A methionine at the very start of the target's chain marked this site, its flexible, hydrophobic side chain lying beside a helix rich in charged residues. The target was an acyl carrier protein from Streptomycetaceae, and the binder was an antibody Fv. All complexes described here were modeled, and every binding outcome is a prediction drawn from them rather than a measurement.

Target sequence: MNIKSRLEKIWAAHLECEDDFQSSDFFDCGGTSVTAVHLAADIQEEFGVEIDALEVVTHGDFLLLVNLIAERVAADSEGGH

Starting binder: VH: EVKLVESEGGLVQPGSSMKFSCTASGFTFSRYAYAWVRQVPGKGLEWVANIENHRDRTDYLDSLKSRFIISRDNAKNILYLQMSSLKSEDTATYYCARYDPFTNVLYWGQGTTLTVSS VL: DIVMTQSQKFMSTSVGDRVSVTCKASQNVRDDVAWYQQKPGQSPKALIYSATNRVSGVPDRFTGSGSGTDFTLTINNVQSEDLAYFCQQTYTPKITFGGGTKLEIK

In silico complex, binder last:
């Protein structure tokens, strides 16, 4: 189902963003190391994928993070959980 | 290739129950979210229900939630739609569909027809 | 629920024409709109996602435009088959479709 709108809710719960957050950067929205841990935990719970706080930080552009989540959902491999 | 095949449809009387299955192949079934969508003559496409890939969270069209149950069997790669207390307005072609995680578009099965008539 | 309205149920056109199919959302859905083509006797096939992006393998004669509440599918070089086109909002888990627009080819 729609990863963008589901991540939007998680993002807004942890970050202070303007309405145009789809072009937003994690740190520009007030993201911190603590926020990245919480965001990663909520992503794992919502989507059932493995994404850690480092990956949230390195994919701090909202749309980059959407694409990362989609890649982890679409993975066909049995390895690398 | 990605393939979704709905079970055979039928003609049933009002008040009856029926269960559709949808068999998936060509991809890892458990990784995806699914929907049932029906095409009612004269009304076009109507979403019936969703089931997510994580925790099997479900959503339903409000008018149907008391009578229709979506479920999935990840071990068998089968999506289900259990329909009870069927009414003539449930007459439609029913499609199972998979969500694309990148584009959020649906990939559709071939469809199966339910006719509810006295 | 979000209502998707396709105000034109039927449109008459000819092979080779340019046709625009419109869709209006009852509230802001960002760019979370998809377009589908349905041939007679077949299931729907996705053409456009996120309002403007073609699905892989879809010819460039199909273009999507719009954001917020007003969306358009433009079809260049209309082909000889009678086809129906549906918009869909994907913004909420309770997805909804437009009523469809059928092209009548002369």
């Amino acid at each position: 189902m729609n990863i963008k709108s589901r991540l939007e809710k998680i993002w807004a719960a942890h970050l202070e963003c303007e309405d145009d957050f789809q072009s937003s950067d994690f740190f520009d929205c007030g993201g911190t190391s603590v926020t990245a841990v919480h965001l990663a935990a909520d992503i794992q719970e919502e989507f059932g994928v493995e994404i850690d706080a480092l990956e949230v930080v390195t994919h701090g552009d909202f749309l980059l993070l959407v694409n990362l989540i989609a890649e982890r959902v679409a993975a066909d491999s049995e390895g690398g959980h | 290739e990605v393939k979704l095949v709905e079970s055979e449809g039928g003609l049933v009387q009002p008040g009856s129950s029926m269960k559709f299955s949808c068999t998936a192949s060509g991809f890892t079934f458990s990784r995806y979210a699914y929907a049932w969508v029906r095409q009612v003559p004269g009304k076009g496409l109507e979403w019936v229900a969703n089931i997510e890939n994580h925790r099997d969270r479900t959503d339903y069209l409000d008018s149907l939630k008391s009578r229709f149950i979506i479920s999935r069997d990840n071990a068998k790669n089968i999506l289900y739609l259990q329909m009870s207390s069927l009414k003539s307005e449930d007459t439609a072609t029913y499609y199972c569909a998979r969500y694309d995680p990148f584009t959020n578009v649906l990939y559709w099965g071939q469809g199966t027809t339910l006719t509810v008539s006295s | 629920d979000i209502v998707m309205t396709q105000s034109q149920k039927f449109m008459s056109t000819s092979v080779g024409d340019r046709v625009s199919v419109t869709c209006k959302a009852s509230q802001n859905v960002r760019d979370d709109v998809a377009w589908y083509q349905q041939k007679p006797g077949q299931s729907p096939k996705a053409l456009i996602y996120s309002a403007t992006n073609r699905v892989s393998g879809v010819p460039d004669r199909f273009t999507g435009s719009g954001s917020g509440t007003d969306f358009t599918l433009t079809i260049n070089n209309v082909q000889s088959e009678d086809l129906a086109y549906f918009c869909q909002q994907t913004y909420t888990p309770k997805i909804t479709f437009g009523g469809g627009t059928k092209l009548e080819i002369k």

Residues are numbered sequentially along each chain, not by an antibody scheme. Each mutant was built on and compared with the baseline, the best design up to that point.

Heavy-chain Tyr34Met, in CDR-H1, weakened predicted binding. The tyrosine had no stable contact with the target, yet the mutant could not be placed with confidence. Any effect was presumably indirect, through the loop's structure. The starting design remained the baseline.

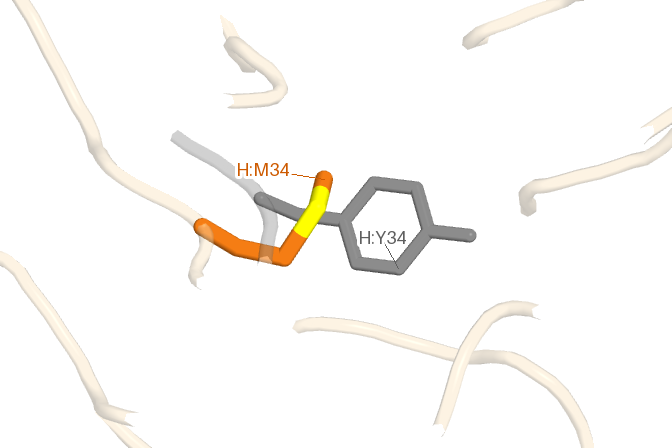
Heavy-chain Tyr34Met, with no target residue near enough to draw; close-ups show old side chains in gray, new ones in orange and target residues in blue. The close-ups each come from a single predicted structure, whose polar contacts are dashed; a bond that most other predictions lack is treated as absent in the text.

In the light-chain Arg30Tyr mutant, the modeled interaction was weakened. This CDR-L1 arginine had formed a salt bridge with target Glu8, which a neutral tyrosine cannot do. That loss may explain why no reliable binding mode emerged.

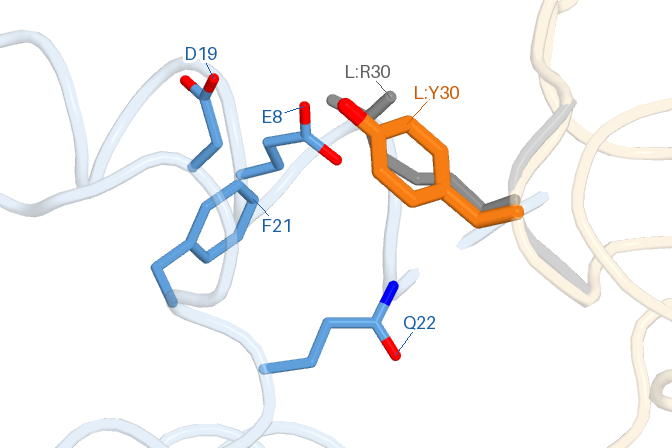
Light-chain Arg30Tyr overlaid on the earlier pose, near target Glu8, Phe21 and Gln22.

Heavy-chain Arg57Lys/Phe102Arg was examined together with light-chain Pro93Asp, and predicted binding was diminished. Heavy-chain Arg57 had paired with target Glu46, heavy-chain Phe102 had rested against target Ala70, Glu71 and Ala74, and light-chain Pro93 had no lasting contact. A charge may suit that alanine-rich surface poorly, but the mutant's placement was uncertain and no mutation could be singled out.

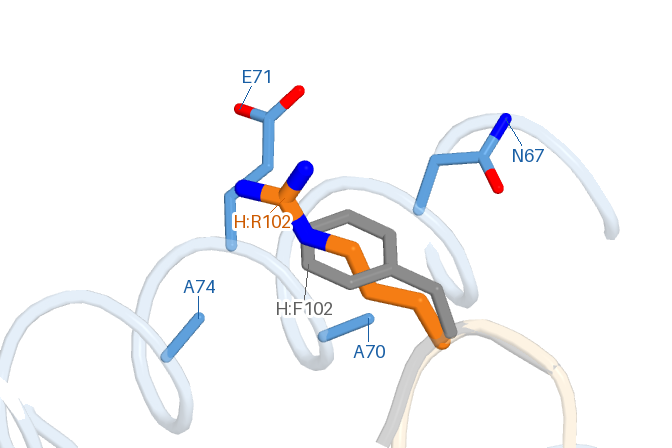
Heavy-chain Phe102Arg beside target Asn67, Ala70, Glu71 and Ala74.

Given light-chain Thr90Asp, the mutant was expected to surpass the baseline in binding. The CDR-L3 position kept its backbone hydrogen bond to target Asn2 and now also packed against it, plausibly because a short carboxylate complements an asparagine amide. Elsewhere, light-chain Ser50 gained a hydrogen bond to target Lys4, while heavy-chain Asn104 and Arg31 met target Met1 and Ser77, respectively. This became the baseline.

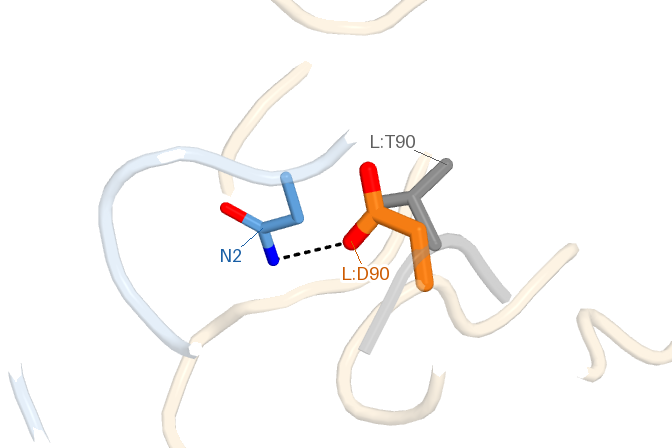
Light-chain Thr90Asp beside target Asn2.

What light-chain Arg30Tyr did to predicted binding on this new baseline was reduce it sharply. The arginine had been both pairing with target Glu8 and leaning on target Phe21. Without it the complex was again poorly defined, suggesting that an aromatic ring could not stand in for the charge.

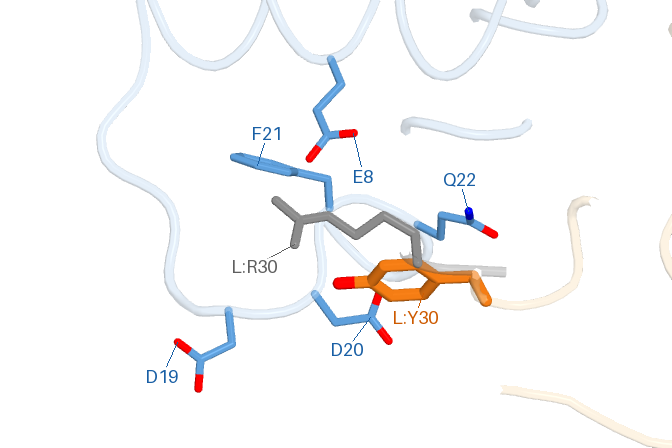
Light-chain Arg30Tyr near target Glu8, Asp19, Phe21 and Gln22.

Heavy-chain Arg31Ser, in CDR-H1, left predicted binding about as it was. The arginine had lain against target Ala75 and Ser77; the serine kept the Ser77 contact and hydrogen-bonded to its backbone, while heavy-chain Pro101 lost touch with target Ala74. Gains and losses apparently balanced, and the mutation was not kept.

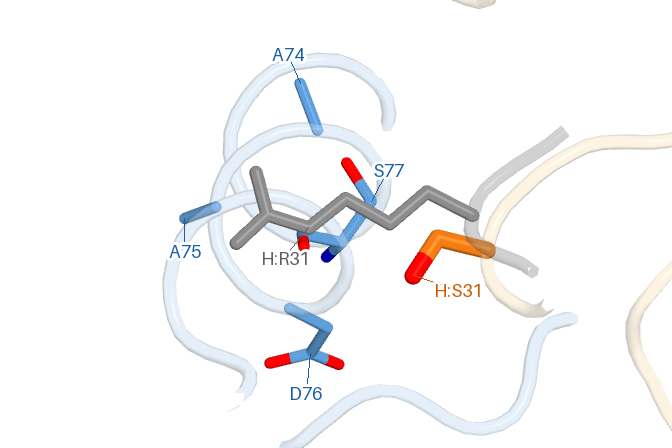
Heavy-chain Arg31Ser beside target Ala74, Ala75, Asp76 and Ser77.

In the heavy-chain Tyr99Phe mutant, the computed interaction was greatly weakened. This CDR-H3 tyrosine had packed against target Met1, and the mutant found no dependable pose. Since phenylalanine retains the ring, the hydroxyl seemed to matter, although the baseline's contacts did not show how.

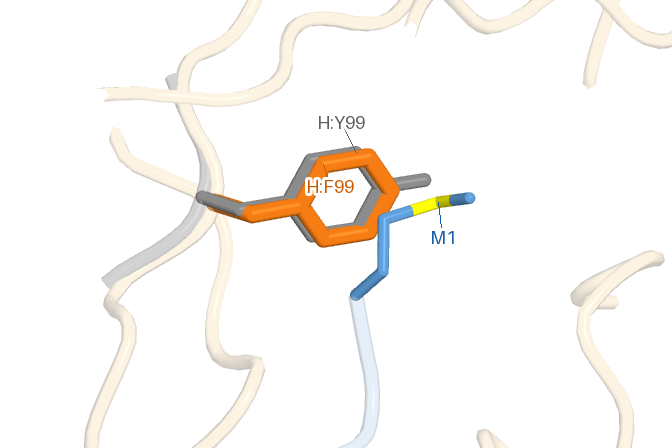
Heavy-chain Tyr99Phe overlaid on the earlier pose, beside target Met1.

Heavy-chain Asn53Arg/Asn104Leu was examined with light-chain Tyr91Ser, and predicted binding was severely diminished. Heavy-chain Asn53 had only grazed target Val73, but heavy-chain Asn104 had hydrogen-bonded to the backbone of target Met1 and Asn2, and light-chain Tyr91 had held target Ser5. Disturbing several partners of the N-terminus at once may be why no convincing complex formed.

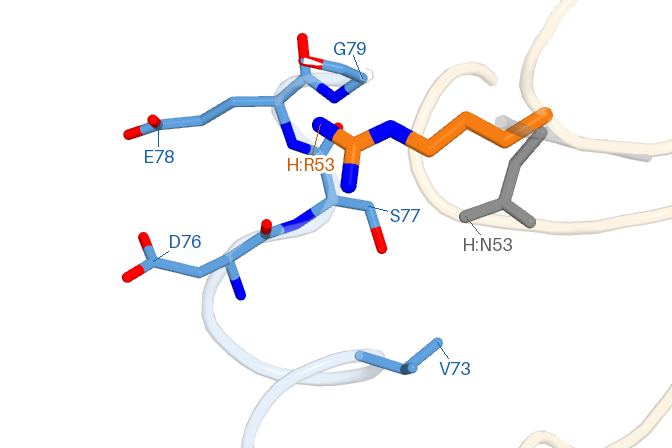
Heavy-chain Asn53Arg overlaid on the earlier pose, near target Val73, Asp76, Ser77 and Glu78.

Given heavy-chain Arg57Lys alone, the mutant was expected to roughly equal the baseline. The CDR-H2 arginine now only brushed target Glu46, and the lysine made no persistent contact; heavy-chain Pro101 also slipped off target Ala74. With little to lose at this position, either cation seemed acceptable. Arginine stayed.

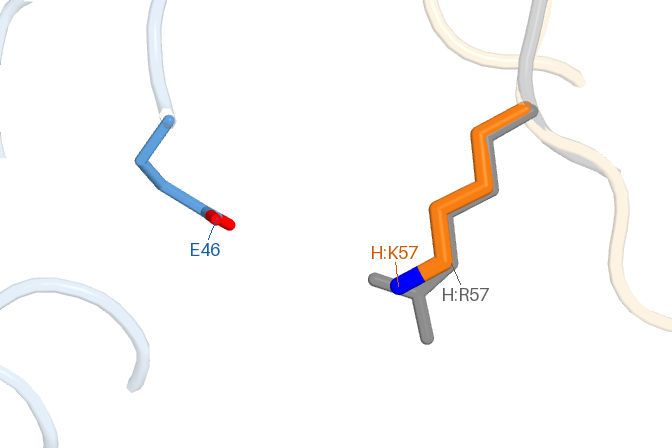
Heavy-chain Arg57Lys near target Glu46.

What heavy-chain Tyr34Met/Pro101Tyr with light-chain Arg30Tyr did to predicted binding was improve it. Heavy-chain Pro101 had touched target Val73 and Ala74, whereas the larger tyrosine spanned target Ile3 and Val73, a hydrophobic pair suited to a ring. Heavy-chain Met34 made no stable contact, and light-chain Tyr30 kept target Phe21 but gave up the Glu8 salt bridge.

The pose also shifted. Heavy-chain Trp47 came against target Met1 and heavy-chain Glu52 hydrogen-bonded to its backbone, while heavy-chain His54 left target Glu45 and Phe47, and heavy-chain Arg31 moved from target Ser77 to Ala74. The other two mutations had fared poorly alone, making Pro101Tyr a plausible contributor, but it was not isolated. All three entered the baseline.

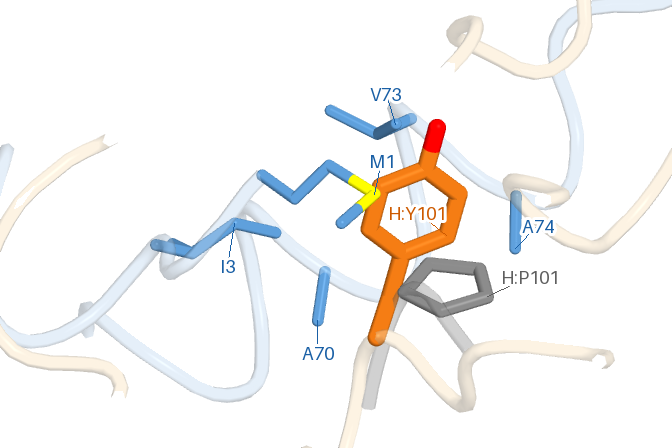
Heavy-chain Pro101Tyr among target Met1, Ile3, Ala70, Val73 and Ala74.

Heavy-chain Tyr99Phe with light-chain Asp32Gly/Tyr91Arg, spread over three CDRs, greatly weakened predicted binding. Heavy-chain Tyr99 had contacted target Met1 and the Asn2 backbone, light-chain Asp32 had a hydrogen bond to target Asn2 and a salt bridge to Lys4, and light-chain Tyr91 had held target Ser5. No trustworthy pose remained. Tyr99Phe had been damaging alone, so the others' share was unclear.

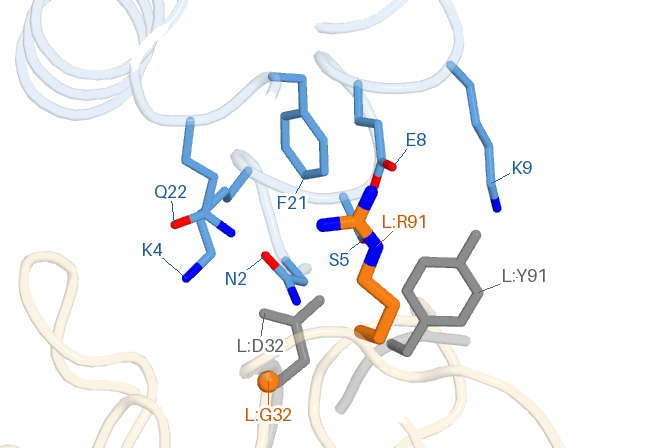
Light-chain Tyr91Arg/Asp32Gly overlaid on the earlier pose, near target Asn2, Lys4, Ser5 and Glu8.

In the heavy-chain Tyr101His mutant, the modeled interaction was much weakened. Histidine still touched target Ile3 and Val73, but heavy-chain Ala33, Trp47 and Glu52 all lost their packing against target Met1. New contacts from heavy-chain His54 and light-chain Tyr30 evidently did not compensate. The smaller, more polar ring may have seated the N-terminus less well than tyrosine did.

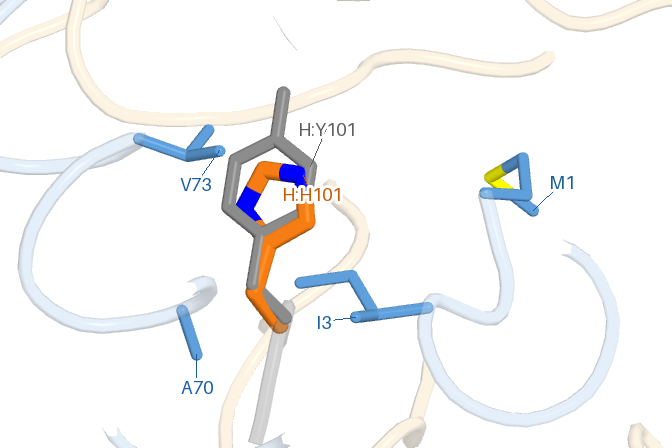
Heavy-chain Tyr101His among target Met1, Ile3, Ala70 and Val73.

Heavy-chain Tyr99Lys was examined, and predicted binding fell steeply. The tyrosine had packed against target Met1 and hydrogen-bonded to the Asn2 backbone; with lysine, the binder had no well-defined position. Taken with the phenylalanine result, this suggested that the site needed both a ring and a polar tip.

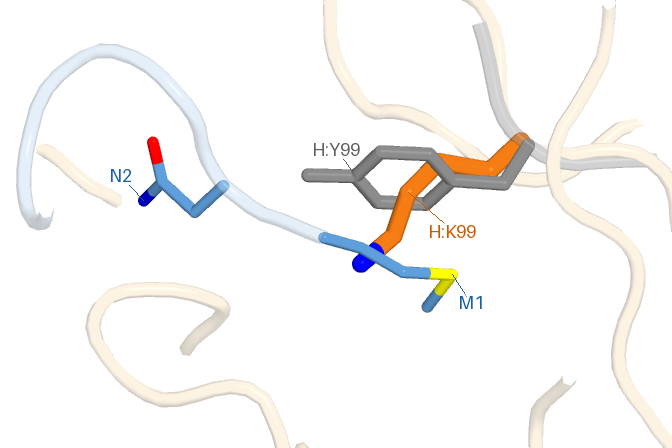
Heavy-chain Tyr99Lys overlaid on the earlier pose, beside target Met1 and Asn2.

Given heavy-chain Arg55His, the mutant was expected to fall short of the baseline. This CDR-H2 arginine had paired with target Glu45 in the starting design, but by now neither it nor the histidine held a consistent contact. The contacts did not explain the decline.

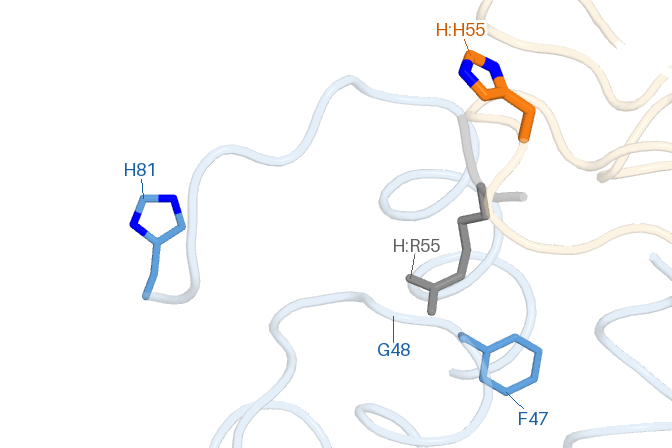
Heavy-chain Arg55His near target Phe47, Gly48 and His81.

What light-chain Tyr30Arg did to predicted binding was improve it. The reversion traded packing against target Phe21 for the salt bridge to Glu8. Light-chain Tyr91 also settled against target Glu8, while light-chain Asp31 lost a hydrogen bond to target Gln22. Arginine had thus beaten tyrosine in every direct comparison, probably through charge pairing, and the earlier triple mutant had apparently gained despite its light-chain mutation. This became the baseline.

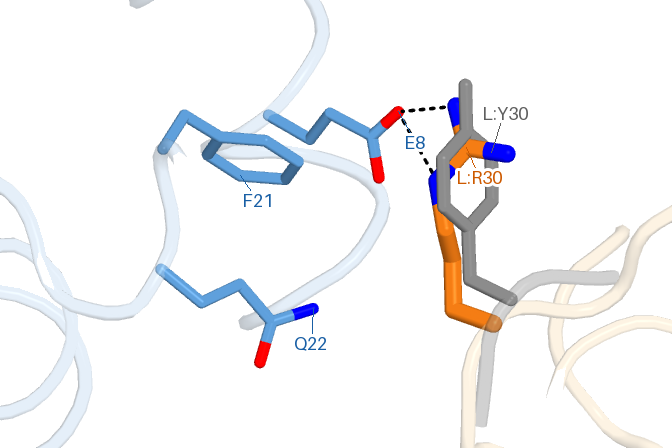
Light-chain Tyr30Arg near target Glu8, Phe21 and Gln22.

Heavy-chain Arg31Gly/Asn53Gln with light-chain Asp90Glu, in CDR-H1, CDR-H2 and CDR-L3, greatly weakened predicted binding. Heavy-chain Arg31 had rested on target Ala74, heavy-chain Asn53 had hydrogen-bonded to the target Val73 backbone, and light-chain Asp90 to target Asn2. Lengthening side chains can spoil close hydrogen bonds, and glycine can loosen a loop, but the unresolved pose left the cause open.

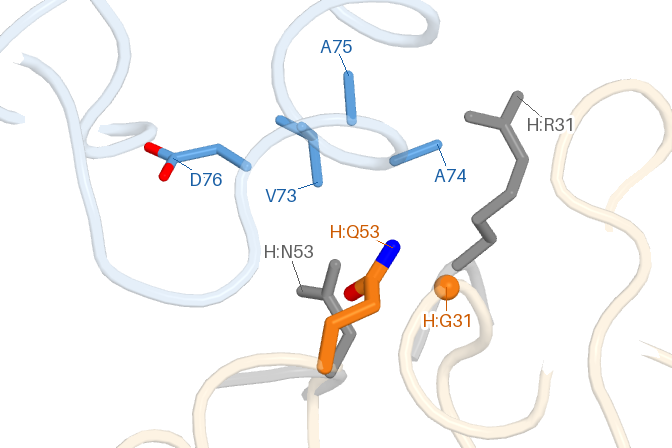
Heavy-chain Asn53Gln/Arg31Gly overlaid on the earlier pose, near target Val73, Ala74, Ala75 and Asp76.

In the mutant combining heavy-chain Asn53Ile/Tyr99Leu with light-chain Tyr91Arg, the computed interaction was greatly weakened. The binder took a different pose. Heavy-chain Ile53 met target Val57 instead of Val73, heavy-chain Leu99 met target Ser33 and Val34 instead of Met1, and light-chain Arg91 skimmed target His38, having left Ser5 and Glu8. Together the mutations seemed to remove the fit to the original site.

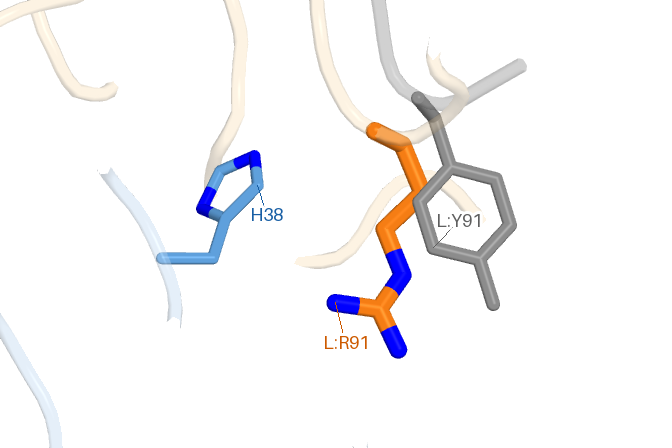
Light-chain Tyr91Arg, with the old binder overlaid on the new pose, near target His38.

Light-chain Tyr91Ser was examined alone, and predicted binding was diminished. The tyrosine had packed against and hydrogen-bonded with both target Ser5 and Glu8, whereas serine made only glancing contact with target Asn2 and Ser5. It was probably too short to cover the helix. Heavy-chain Arg31 gained a salt bridge to target Glu71 and light-chain Arg30 packed against target Glu8, but the baseline stood.

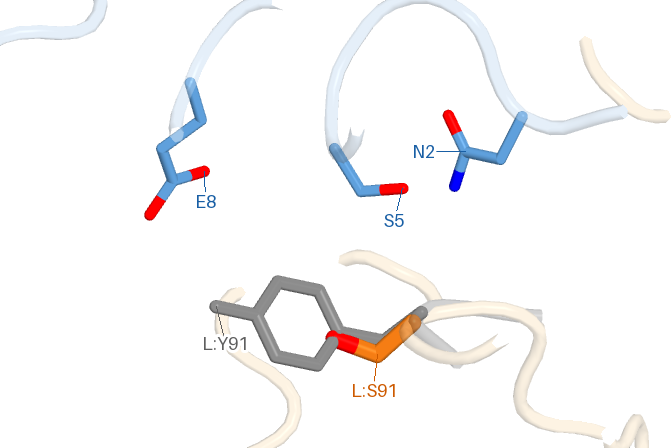
Light-chain Tyr91Ser beside target Asn2, Ser5 and Glu8.

The best design overall carried heavy-chain Tyr34Met/Pro101Tyr and light-chain Thr90Asp. Its interface was modeled with confidence, and it was predicted to bind far better than the starting design.

Final binder: VH: EVKLVESEGGLVQPGSSMKFSCTASGFTFSRYAMAWVRQVPGKGLEWVANIENHRDRTDYLDSLKSRFIISRDNAKNILYLQMSSLKSEDTATYYCARYDYFTNVLYWGQGTTLTVSS VL: DIVMTQSQKFMSTSVGDRVSVTCKASQNVRDDVAWYQQKPGQSPKALIYSATNRVSGVPDRFTGSGSGTDFTLTINNVQSEDLAYFCQQDYTPKITFGGGTKLEIK

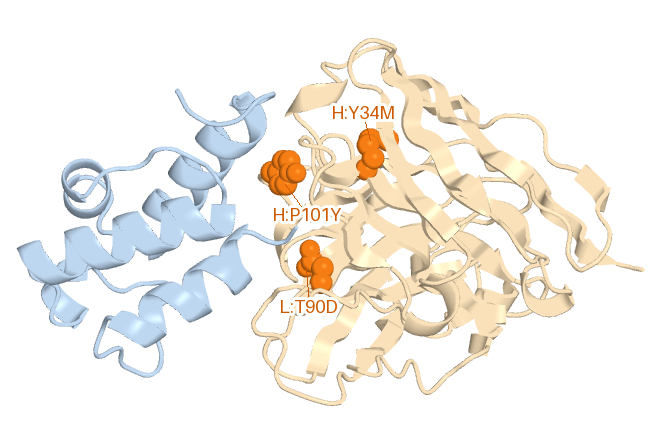
The final complex, with the target in pale blue, the binder in pale orange and side chains that differ from the start as orange spheres.

The predictions favored a binder that enclosed the target's N-terminus. Target Met1 lay among heavy-chain Ala33, Trp47, Asn50, Glu52 and Tyr99, with tyrosine strongly preferred at that last position. Target Asn2 took hydrogen bonds from short polar side chains: light-chain Asp32 and Asp90 and heavy-chain Asn104. Along the adjoining helix, target Lys4 paired with acidic light-chain Asp31 and Asp32, target Glu8 favored arginine at light-chain 30, and a large tyrosine at light-chain 91 covered target Ser5 and Glu8.

Aromatic rings suited the neighboring hydrophobic surface, with heavy-chain Tyr101 on target Ile3 and Val73 and heavy-chain Phe102 by target Ala70. Heavy-chain 31 and 57 tolerated serine and lysine, respectively, on the baseline where each was tested alone. The predictions argued against replacing heavy-chain Tyr99, putting histidine at heavy-chain 55 or 101, shrinking light-chain Tyr91, or trading the salt bridge to target Glu8 for aromatic packing.